# Tuning a nanobody against a YchJ-like protein

The target is the YchJ-like middle NTF2-like domain-containing protein from Gammaproteobacteria.

Target sequence: MSLCVCDSKKDYSLCCEPLLTGLAKAKTVRQLVRSRYAAYAIGGQAKYLLQTWHPSTASNIKAAELNTSSYSWDSLEIVGHQQKGDFGRVEFIAKYKDAEGAEYTHHEISLLQRVKGLWYYLNGQVLNQDS

Starting nanobody, numbered sequentially rather than by an antibody scheme: EVQLVESGGGLVQPGGSLRLSCAASGRSISRFDVGWFRQAPGQEREFVALIARSGSTTDYSDSAKGRFTISRDNAKNTVYLQMNSLKPEDTGVYFCAARVSPMKISDYWGQGTQVTVSS

Folding the sequences together gives this model.
């Protein structure tokens, strides 16, 4: 059993794997963000990323844009999260490295929307892009 | 915002070479990961190559490995795709695109340049 890459400290099989394989759906905005991070970190998960992207913002995204990876992902920190009705907001920090070991930070405030009982990633504002 | 303009496409015989350029204006290309994508008629757009903003980290599709080389020249604000040993199946419109993070889709796209490989 290996710990989930999303840094929840749970086994992958009890955390993101059921979501990525379609056996379960995210029940909270925090779960959705963790599962989408895991999809990026594991790689080869463009289908899951597109399925969880809100249709209004995903209409022009192609799988080819999501299948590229030359980065390794080190950590995810959920800084804060809110759910109010069918709307959600998650601030998170993800750290990653290129093949030469240079370190980067992805800091985002994500907006999420529940549609017919399912949470979707709507869009996000990237903060502090230079670090 | 950054604007991207591709050039260098054309008609070439199988086995030939072309060098595509992706010239940026408005912002420094050094702030972006830059990728090349291609689309043949009736096909979905597909990934070809990526160069990270660090300049030395690259990624290639299986069809491009060993034949194509992506590089950047930040002083000229330009990214290049050197294409060698071209095959008819490389025919298509080639686009460059820029992203600020691997968790973002590419926000900036060029208009594309046509590459045709035919005898």
């Amino acid at each position: 059993m290996s710990l989930c890459v999303c840094d929840s400290k749970k086994d992958y099989s009890l955390c993101c794997e059921p979501l990525l394989t379609g056996l379960a759906k995210a029940k909270t905005v925090r779960q959705l963000v963790r599962s989408r991070y895991a999809a990026y970190a594991i790689g080869g998960q463009a289908k899951y990323l597109l399925q969880t992207w809100h249709p209004s913002t995903a209409s022009n995204i192609k799988a080819a844009e999501l299948n590229t990876s030359s980065y390794s992902w080190d950590s995810l920190e959920i800084v804060g999260h809110q759910q109010k009705g069918d709307f959600g907001r998650v601030e998170f920090i993800a750290k990653y490295k290129d093949a030469e070991g240079a370190e980067y930070t992805h800091h985002e405030i994500s907006l999420l929307q529940r549609v017919k009982g399912l949470w979707y990633y709507l869009n996000g504002q990237v903060l502090n892009q230079d670090s | 915002e950054v604007q991207l303009v591709e050039s260098g496409g054309g008609l070439v015989q199988p086995g030939g070479s072309l060098r595509l350029s992706c010239a940026a204006s408005g912002r420094s290309i050094s702030r972006f990961d830059v990728g090349w994508f291609r689309q043949a008629p009736g096909q979905e757009r597909e990934f070809v190559a990526l160069i990270a903003r660090s300049g030395s980290t690259t990624d290639y599709s299986d069809s491009a490995k060993g034949r194509f080389t992506i590089s950047r020249d930040n002083a000229k604000n330009t990214v290049y795709l050197q294409m060698n040993s071209l095959k008819p199946e490389d025919t298509g419109v080639y686009f460059c695109a820029a992203r600020v993070s691997p968790m973002k889709i590419s926000d900036y796209w060029g208009q594309g340049t046509q590459v045709t490989v035919s005898s």

All structures and effects here are computed predictions, with no experimental confirmation.

## Candidate 1

In the binder, Asp59Glu/Arg99Tyr/Pro102Ile replaces two residues grazing target Thr68 and a proline nestled against target Tyr71, Trp73 and Tyr96. If these changes are introduced, predicted binding weakens sharply, so the starting design remains the baseline. No reliable binding mode emerges. Proline's compact ring may suit that aromatic cluster, though its role is not isolated.

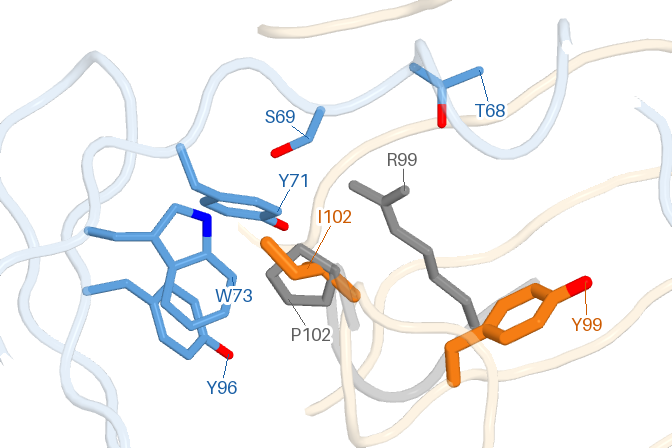
Pro102Ile and Arg99Tyr, old side chains gray and new ones orange, with target Thr68, Tyr71, Trp73 and Tyr96 in blue. These views use one predicted model apiece and draw its polar contacts as dashes; the description keeps to bonds found in a majority of the models.

## Candidate 2

Ser54Arg/Ile105Gly alters a serine near target Asp98, Glu100 and Tyr104, and an isoleucine resting on target Trp53 and Ile61. Where both changes are made, modelled affinity climbs, giving a new baseline. Arg54 lies against target Tyr104. Gly105 surrenders hydrophobic contact, but its flexibility may enable a new hydrogen bond from the binder's Ser106 backbone to target Glu65.

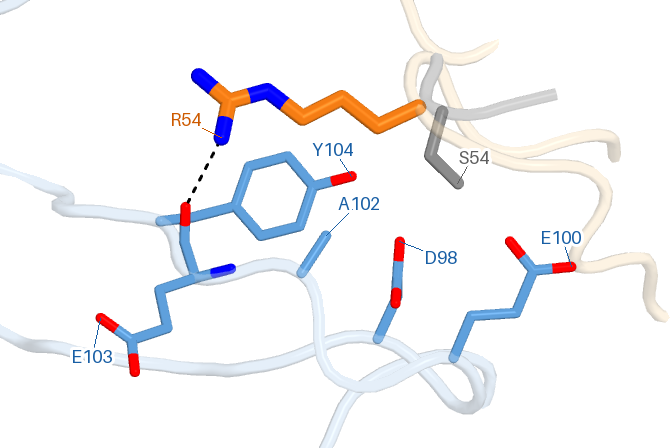
Ser54Arg beside target Asp98, Glu100 and Tyr104.

## Candidate 3

Ala52Ser/Lys104Ser replaces an alanine skimming target Tyr71 and a lysine that touches target Val126 and hydrogen-bonds to the target's Gly124 backbone. The predicted effect on binding is neutral, and the baseline stands. Both serines make little contact, but the binder shifts and its Arg54 forms salt bridges with target Asp98 and Glu100, possibly compensating.

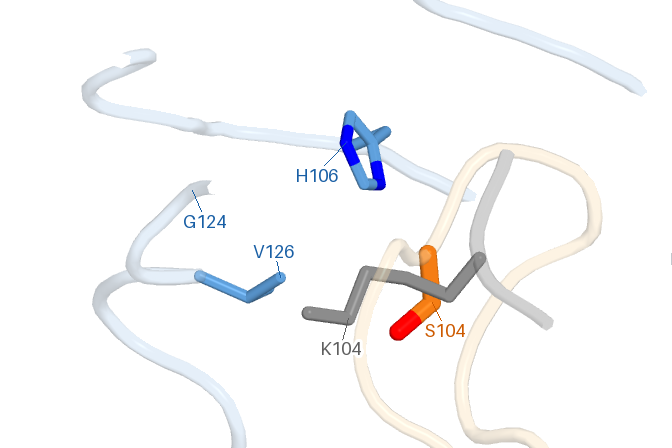
Lys104Ser with target His106, Gly124 and Val126.

## Candidate 4

Asp33Ser/Pro102Glu changes an aspartate hydrogen-bonded to target Tyr71 and the proline in the target's aromatic cluster. This variant's computed binding is far weaker than the baseline's, so it is dropped. It finds no dependable placement. Burying a carboxylate among aromatic rings is probably costly, although Ser33 may contribute.

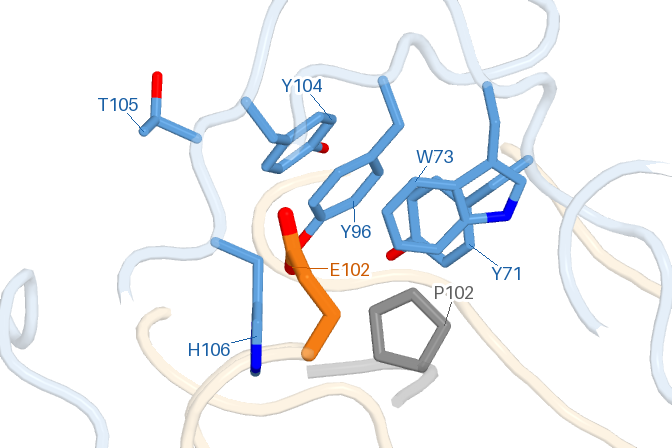
Pro102Glu, laid onto the earlier design's pose, among target Tyr71, Trp73 and Tyr96.

## Candidate 5

Arg54Ser/Gly105Phe removes the arginine on target Tyr104 and enlarges a glycine that scarcely reaches target Trp53 and Glu65. Under these changes, predicted affinity moves downward, and neither is kept. Ser54 hydrogen-bonds to target Asp98 and Phe105 covers target Trp53 and Ile61. These gains apparently fail to offset losses, including contacts with target Thr68 and Ser69.

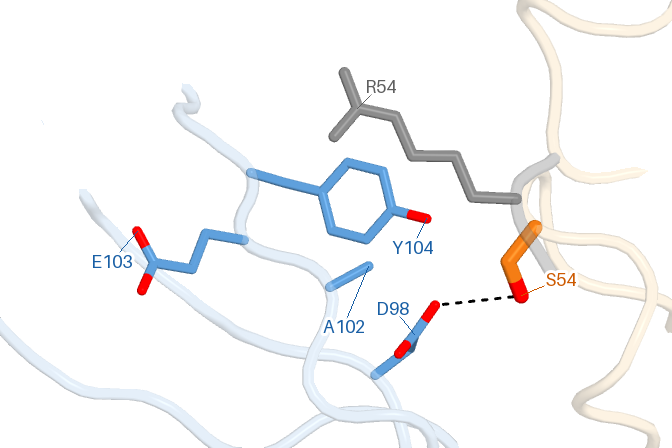
Arg54Ser near target Asp98 and Tyr104.

## Candidate 6

Ala52Thr/Arg53Gln replaces the alanine near target Tyr71 and an arginine that hydrogen-bonds to target Tyr96 and leans on target Tyr104. As a result, predicted affinity is gained, and this becomes the baseline. Thr52 meets target Ser70 and Tyr71, while Gln53 bonds to that tyrosine through its backbone. Binder Arg54 now pairs with target Asp98 and Glu100, suggesting a better-seated CDR2 loop.

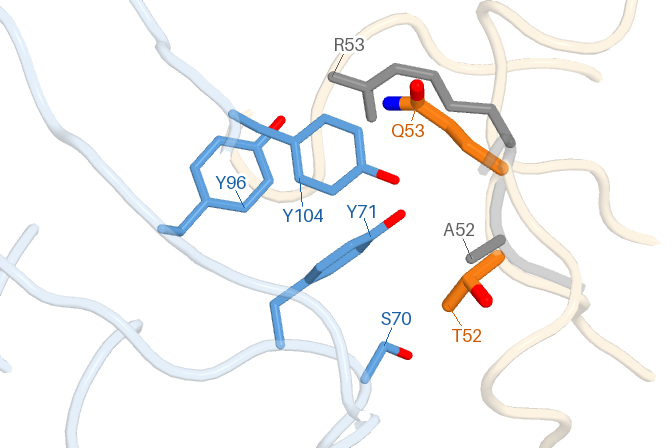
Arg53Gln and Ala52Thr with target Ser70, Tyr71, Tyr96 and Tyr104.

## Candidate 7

Arg27His/Ser101Gln alters an arginine brushing target Gln129 and Ser131, and a serine hydrogen-bonded to target His106. If this pair is introduced, binding is expected to weaken greatly, so the baseline holds. The complex cannot be placed with confidence. Glutamine may be too long for a spot that suits a small hydroxyl.

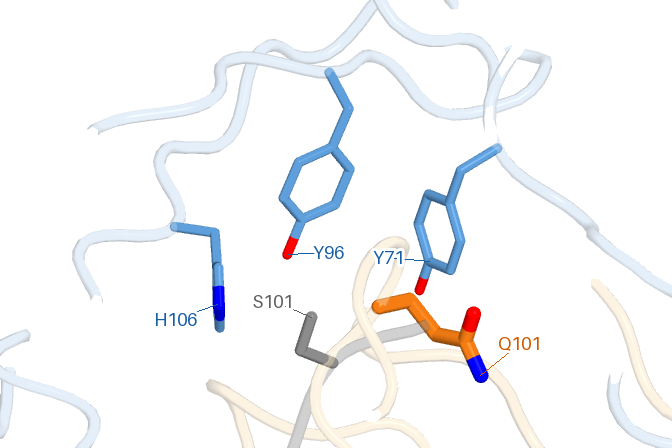
Ser101Gln beside target Tyr71, Tyr96 and His106.

## Candidate 8

Asp33Glu/Ser56Gly lengthens the aspartate on target Tyr71 and trims a serine touching target Asp98 and Glu100. Where these changes are made, computed affinity slips, and both are discarded. Glu33 keeps the hydrogen bond but not the packing, Gly56 makes little contact, and binder Arg54 loses target Asp98. CDR2 seems to loosen.

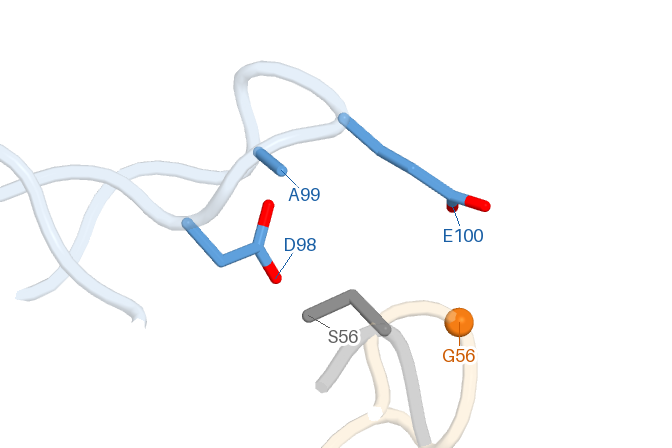
Ser56Gly next to target Asp98, Ala99 and Glu100.

## Candidate 9

Asp33Ile/Val100Pro/Asp107Ser changes that same aspartate, a valine grazing target Tyr96, Val126 and Gln129, and an aspartate without steady contact. The modelled effect on binding is positive, and all three enter the baseline. Ile33 rests on target Tyr71, while binder Gln53 gains side-chain hydrogen bonds to target Tyr71 and Tyr96. Pro100 adds no contact but may stiffen CDR3. The credit cannot be divided.

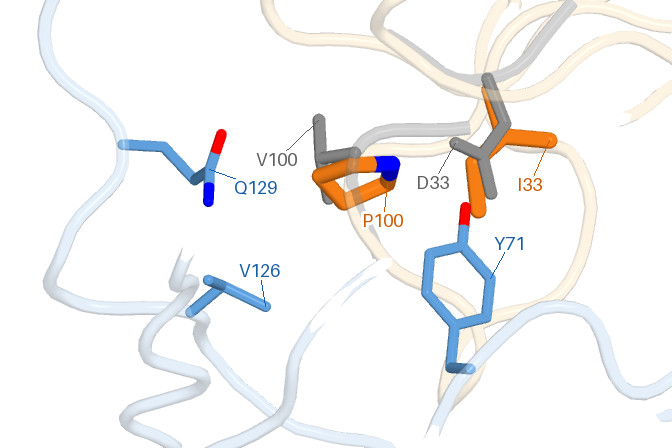
Val100Pro and Asp33Ile with target Tyr71, Val126 and Gln129.

## Candidate 10

Arg27Gln/Arg54Leu replaces one arginine skimming target Gln129 and Asp130 and another salt-bridged to target Glu100. This variant's predicted binding is on par with the baseline, which stays. Gln27 has no steady partner, while Leu54 lies on target Tyr104 and adds a backbone hydrogen bond there, perhaps making up for the salt bridge.

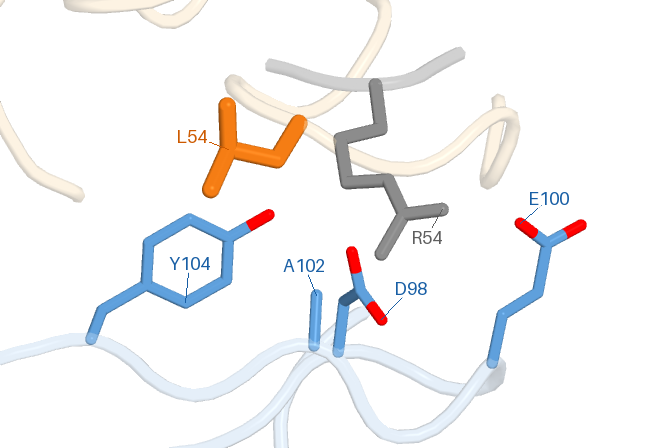
Arg54Leu among target Asp98, Glu100, Ala102 and Tyr104.

## Candidate 11

Thr52Ser/Lys104Ser shortens the threonine on target Tyr71 and the lysine now hydrogen-bonded to target Tyr121 as well as Gly124. Under these changes, modelled affinity moves downward, leaving the baseline in place. Both serines only graze the target, and binder Arg99 loses its salt bridge to target Glu65. The same serines are tolerated in candidate 3, perhaps because they displace less there.

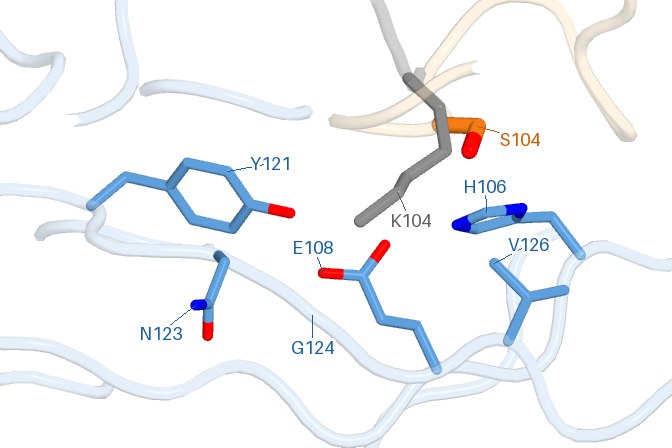
Lys104Ser with target His106, Tyr121, Gly124 and Val126.

## Candidate 12

Thr52Ile/Gly105Val enlarges the threonine on target Tyr71 and the glycine near target Trp53 and Ile61. As a result, predicted affinity is neither gained nor lost, and the baseline is unchanged. Ile52 also reaches target Asp98, and Val105 meets both hydrophobic residues. Losses elsewhere, including binder Arg31's bond to the target's Asp130 backbone, may cancel the benefit.

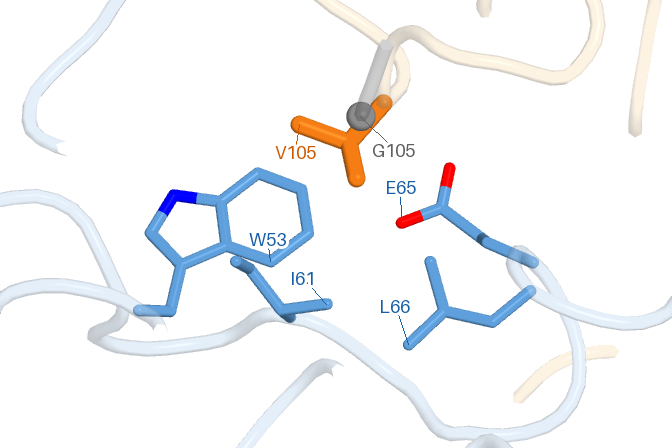
Gly105Val facing target Trp53, Ile61 and Glu65.

## Candidate 13

Gly26Tyr/Arg54Trp/Gly105Leu changes a glycine with no steady partner, the arginine paired with target Glu100, and the glycine near target Trp53. If all three are introduced, computed binding weakens, so none is kept. Leu105 contacts target Trp53 and Ile61, but Trp54 only brushes target Tyr104, plausibly a poor exchange for a salt bridge.

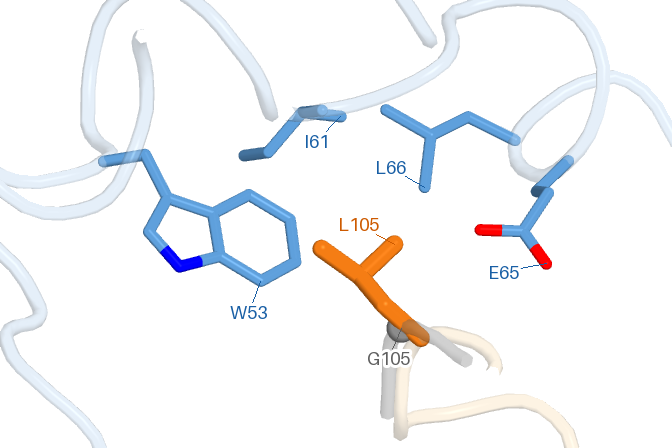
Gly105Leu beside target Trp53, Ile61 and Glu65.

## Candidate 14

Gln53Leu/Arg54Tyr replaces the glutamine bonded to target Tyr71 and Tyr96 and the arginine on target Glu100 and Ala102. Where this pair is made, predicted affinity falls steeply, and the baseline stays. Both new residues lean on target Tyr104, but packing there seems unable to replace the lost hydrogen bonds and salt bridge together.

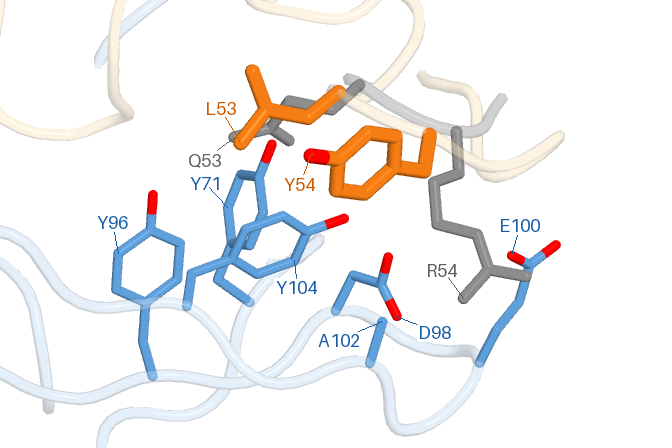
Gln53Leu and Arg54Tyr with target Tyr71, Tyr96, Glu100 and Tyr104.

## Candidate 15

Gln53Ile/Asp59His changes the same tyrosine-bridging glutamine and an aspartate now lacking steady contact. The computed effect on binding is strongly negative, so both are dropped. Ile53 touches target Tyr104 but bonds to target Tyr71 only through its backbone, while His59 engages target Thr68 and Ser70. Alongside candidate 14, this suggests that the glutamine's amide matters.

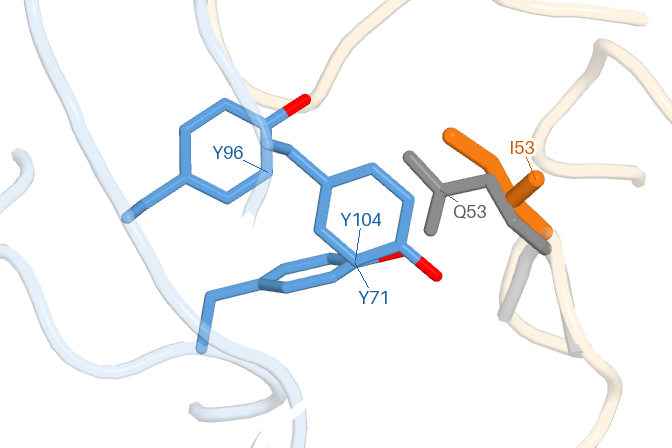
Gln53Ile among target Tyr71, Tyr96 and Tyr104.

## Candidate 16

Ile33Glu/Gly105Ile replaces the isoleucine on target Tyr71 and the glycine near target Trp53 and Ile61. This variant's modelled binding is far weaker than the baseline's, and it is set aside. Ile105 contacts both hydrophobic residues. Glu33 hydrogen-bonds to target Tyr71 while binder Gln53 loses both tyrosine bonds, so the carboxylate may be competing with it.

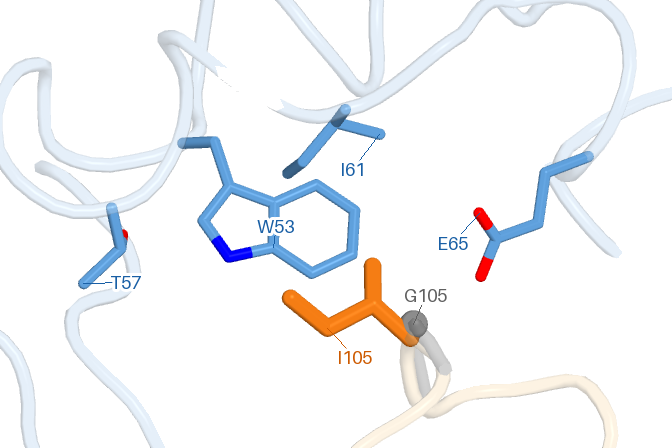
Gly105Ile near target Trp53, Thr57 and Ile61.

## Candidate 17

Arg31Ser/Pro100Gly/Gly105Ala alters the arginine bonded to the target's Asp130 backbone, the proline grazing target Val126, and the glycine near target Ile61. Under these changes, expected affinity moves downward, and the baseline holds. Ala105 meets target Ile61, but Ser31 loses the hydrogen bond and binder Gln53 loses its bond to target Tyr96. Gly100 may also make CDR3 too flexible.

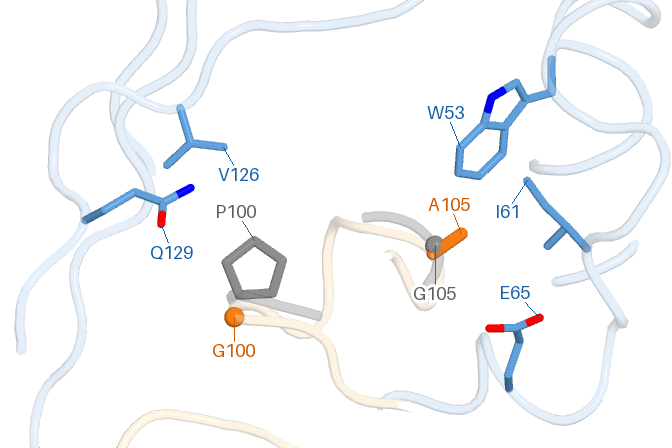
Gly105Ala and Pro100Gly with target Trp53, Ile61, Val126 and Gln129.

## Candidate 18

Arg31Trp/Arg54Tyr/Asp59Asn replaces the arginines on target Asp130 and Glu100, plus the unengaged aspartate. As a result, predicted affinity is lost, and the changes are not kept. All three new side chains merely skim the target. Aromatic rings appear to be poor substitutes for arginine beside these acidic loops.

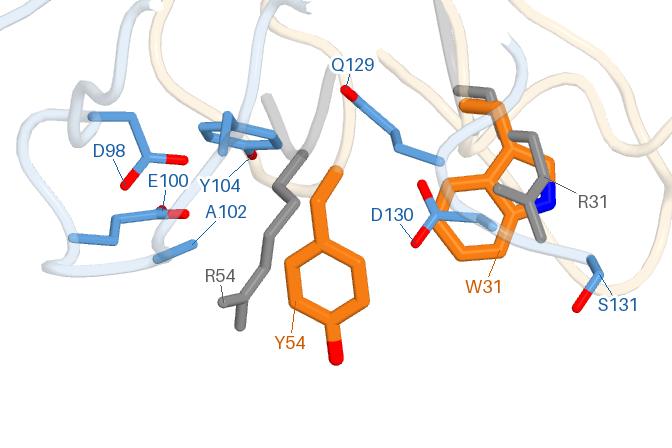
Arg31Trp and Arg54Tyr near target Glu100, Tyr104 and Asp130.

## What the target wants

The best design is candidate 9, predicted to bind far better than the start, with a confidently modelled interface. It carries Asp33Ile/Ala52Thr/Arg53Gln/Ser54Arg/Val100Pro/Ile105Gly/Asp107Ser.

Final sequence: EVQLVESGGGLVQPGGSLRLSCAASGRSISRFIVGWFRQAPGQEREFVALITQRGSTTDYSDSAKGRFTISRDNAKNTVYLQMNSLKPEDTGVYFCAARPSPMKGSSYWGQGTQVTVSS

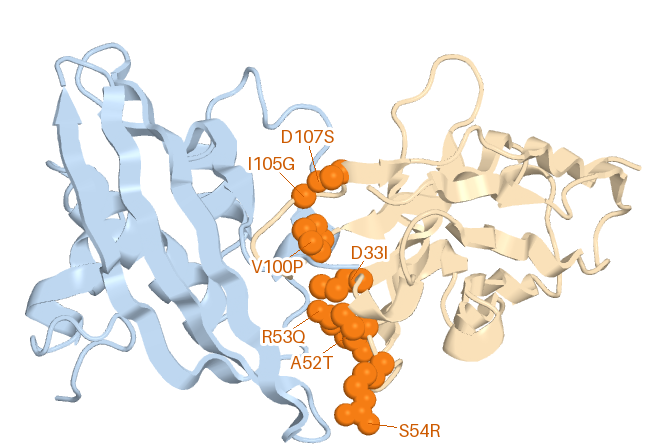
The final complex, target pale blue and binder pale orange, with side chains that differ from the start as orange spheres.

Since changes always come in groups, preferences at single positions are inferences. In CDR3, the predictions favor a small Ser101 against target His106, with compact Pro102 and hydrophobic Met103 among the target's aromatics, including Tyr40, Trp73, Phe92 and Tyr96. Long, basic side chains flank them: binder Arg99 pairs with target Glu65, and binder Lys104 reaches target Tyr121 and Gly124.

Around target Tyr71, they favor nonpolar Ile33, branched Thr52 and a Gln53 amide that also bonds to target Tyr96. Arginines at binder positions 31 and 54 suit the acidic loops, although leucine is tolerated at 54. Glycine suffices at binder position 105, where no candidate with a larger residue improves predicted binding.

The predictions disfavor binders with glutamate at 33, aliphatic residues at 53, aromatics at 31 or 54, glutamine at 101, or isoleucine or glutamate in place of Pro102.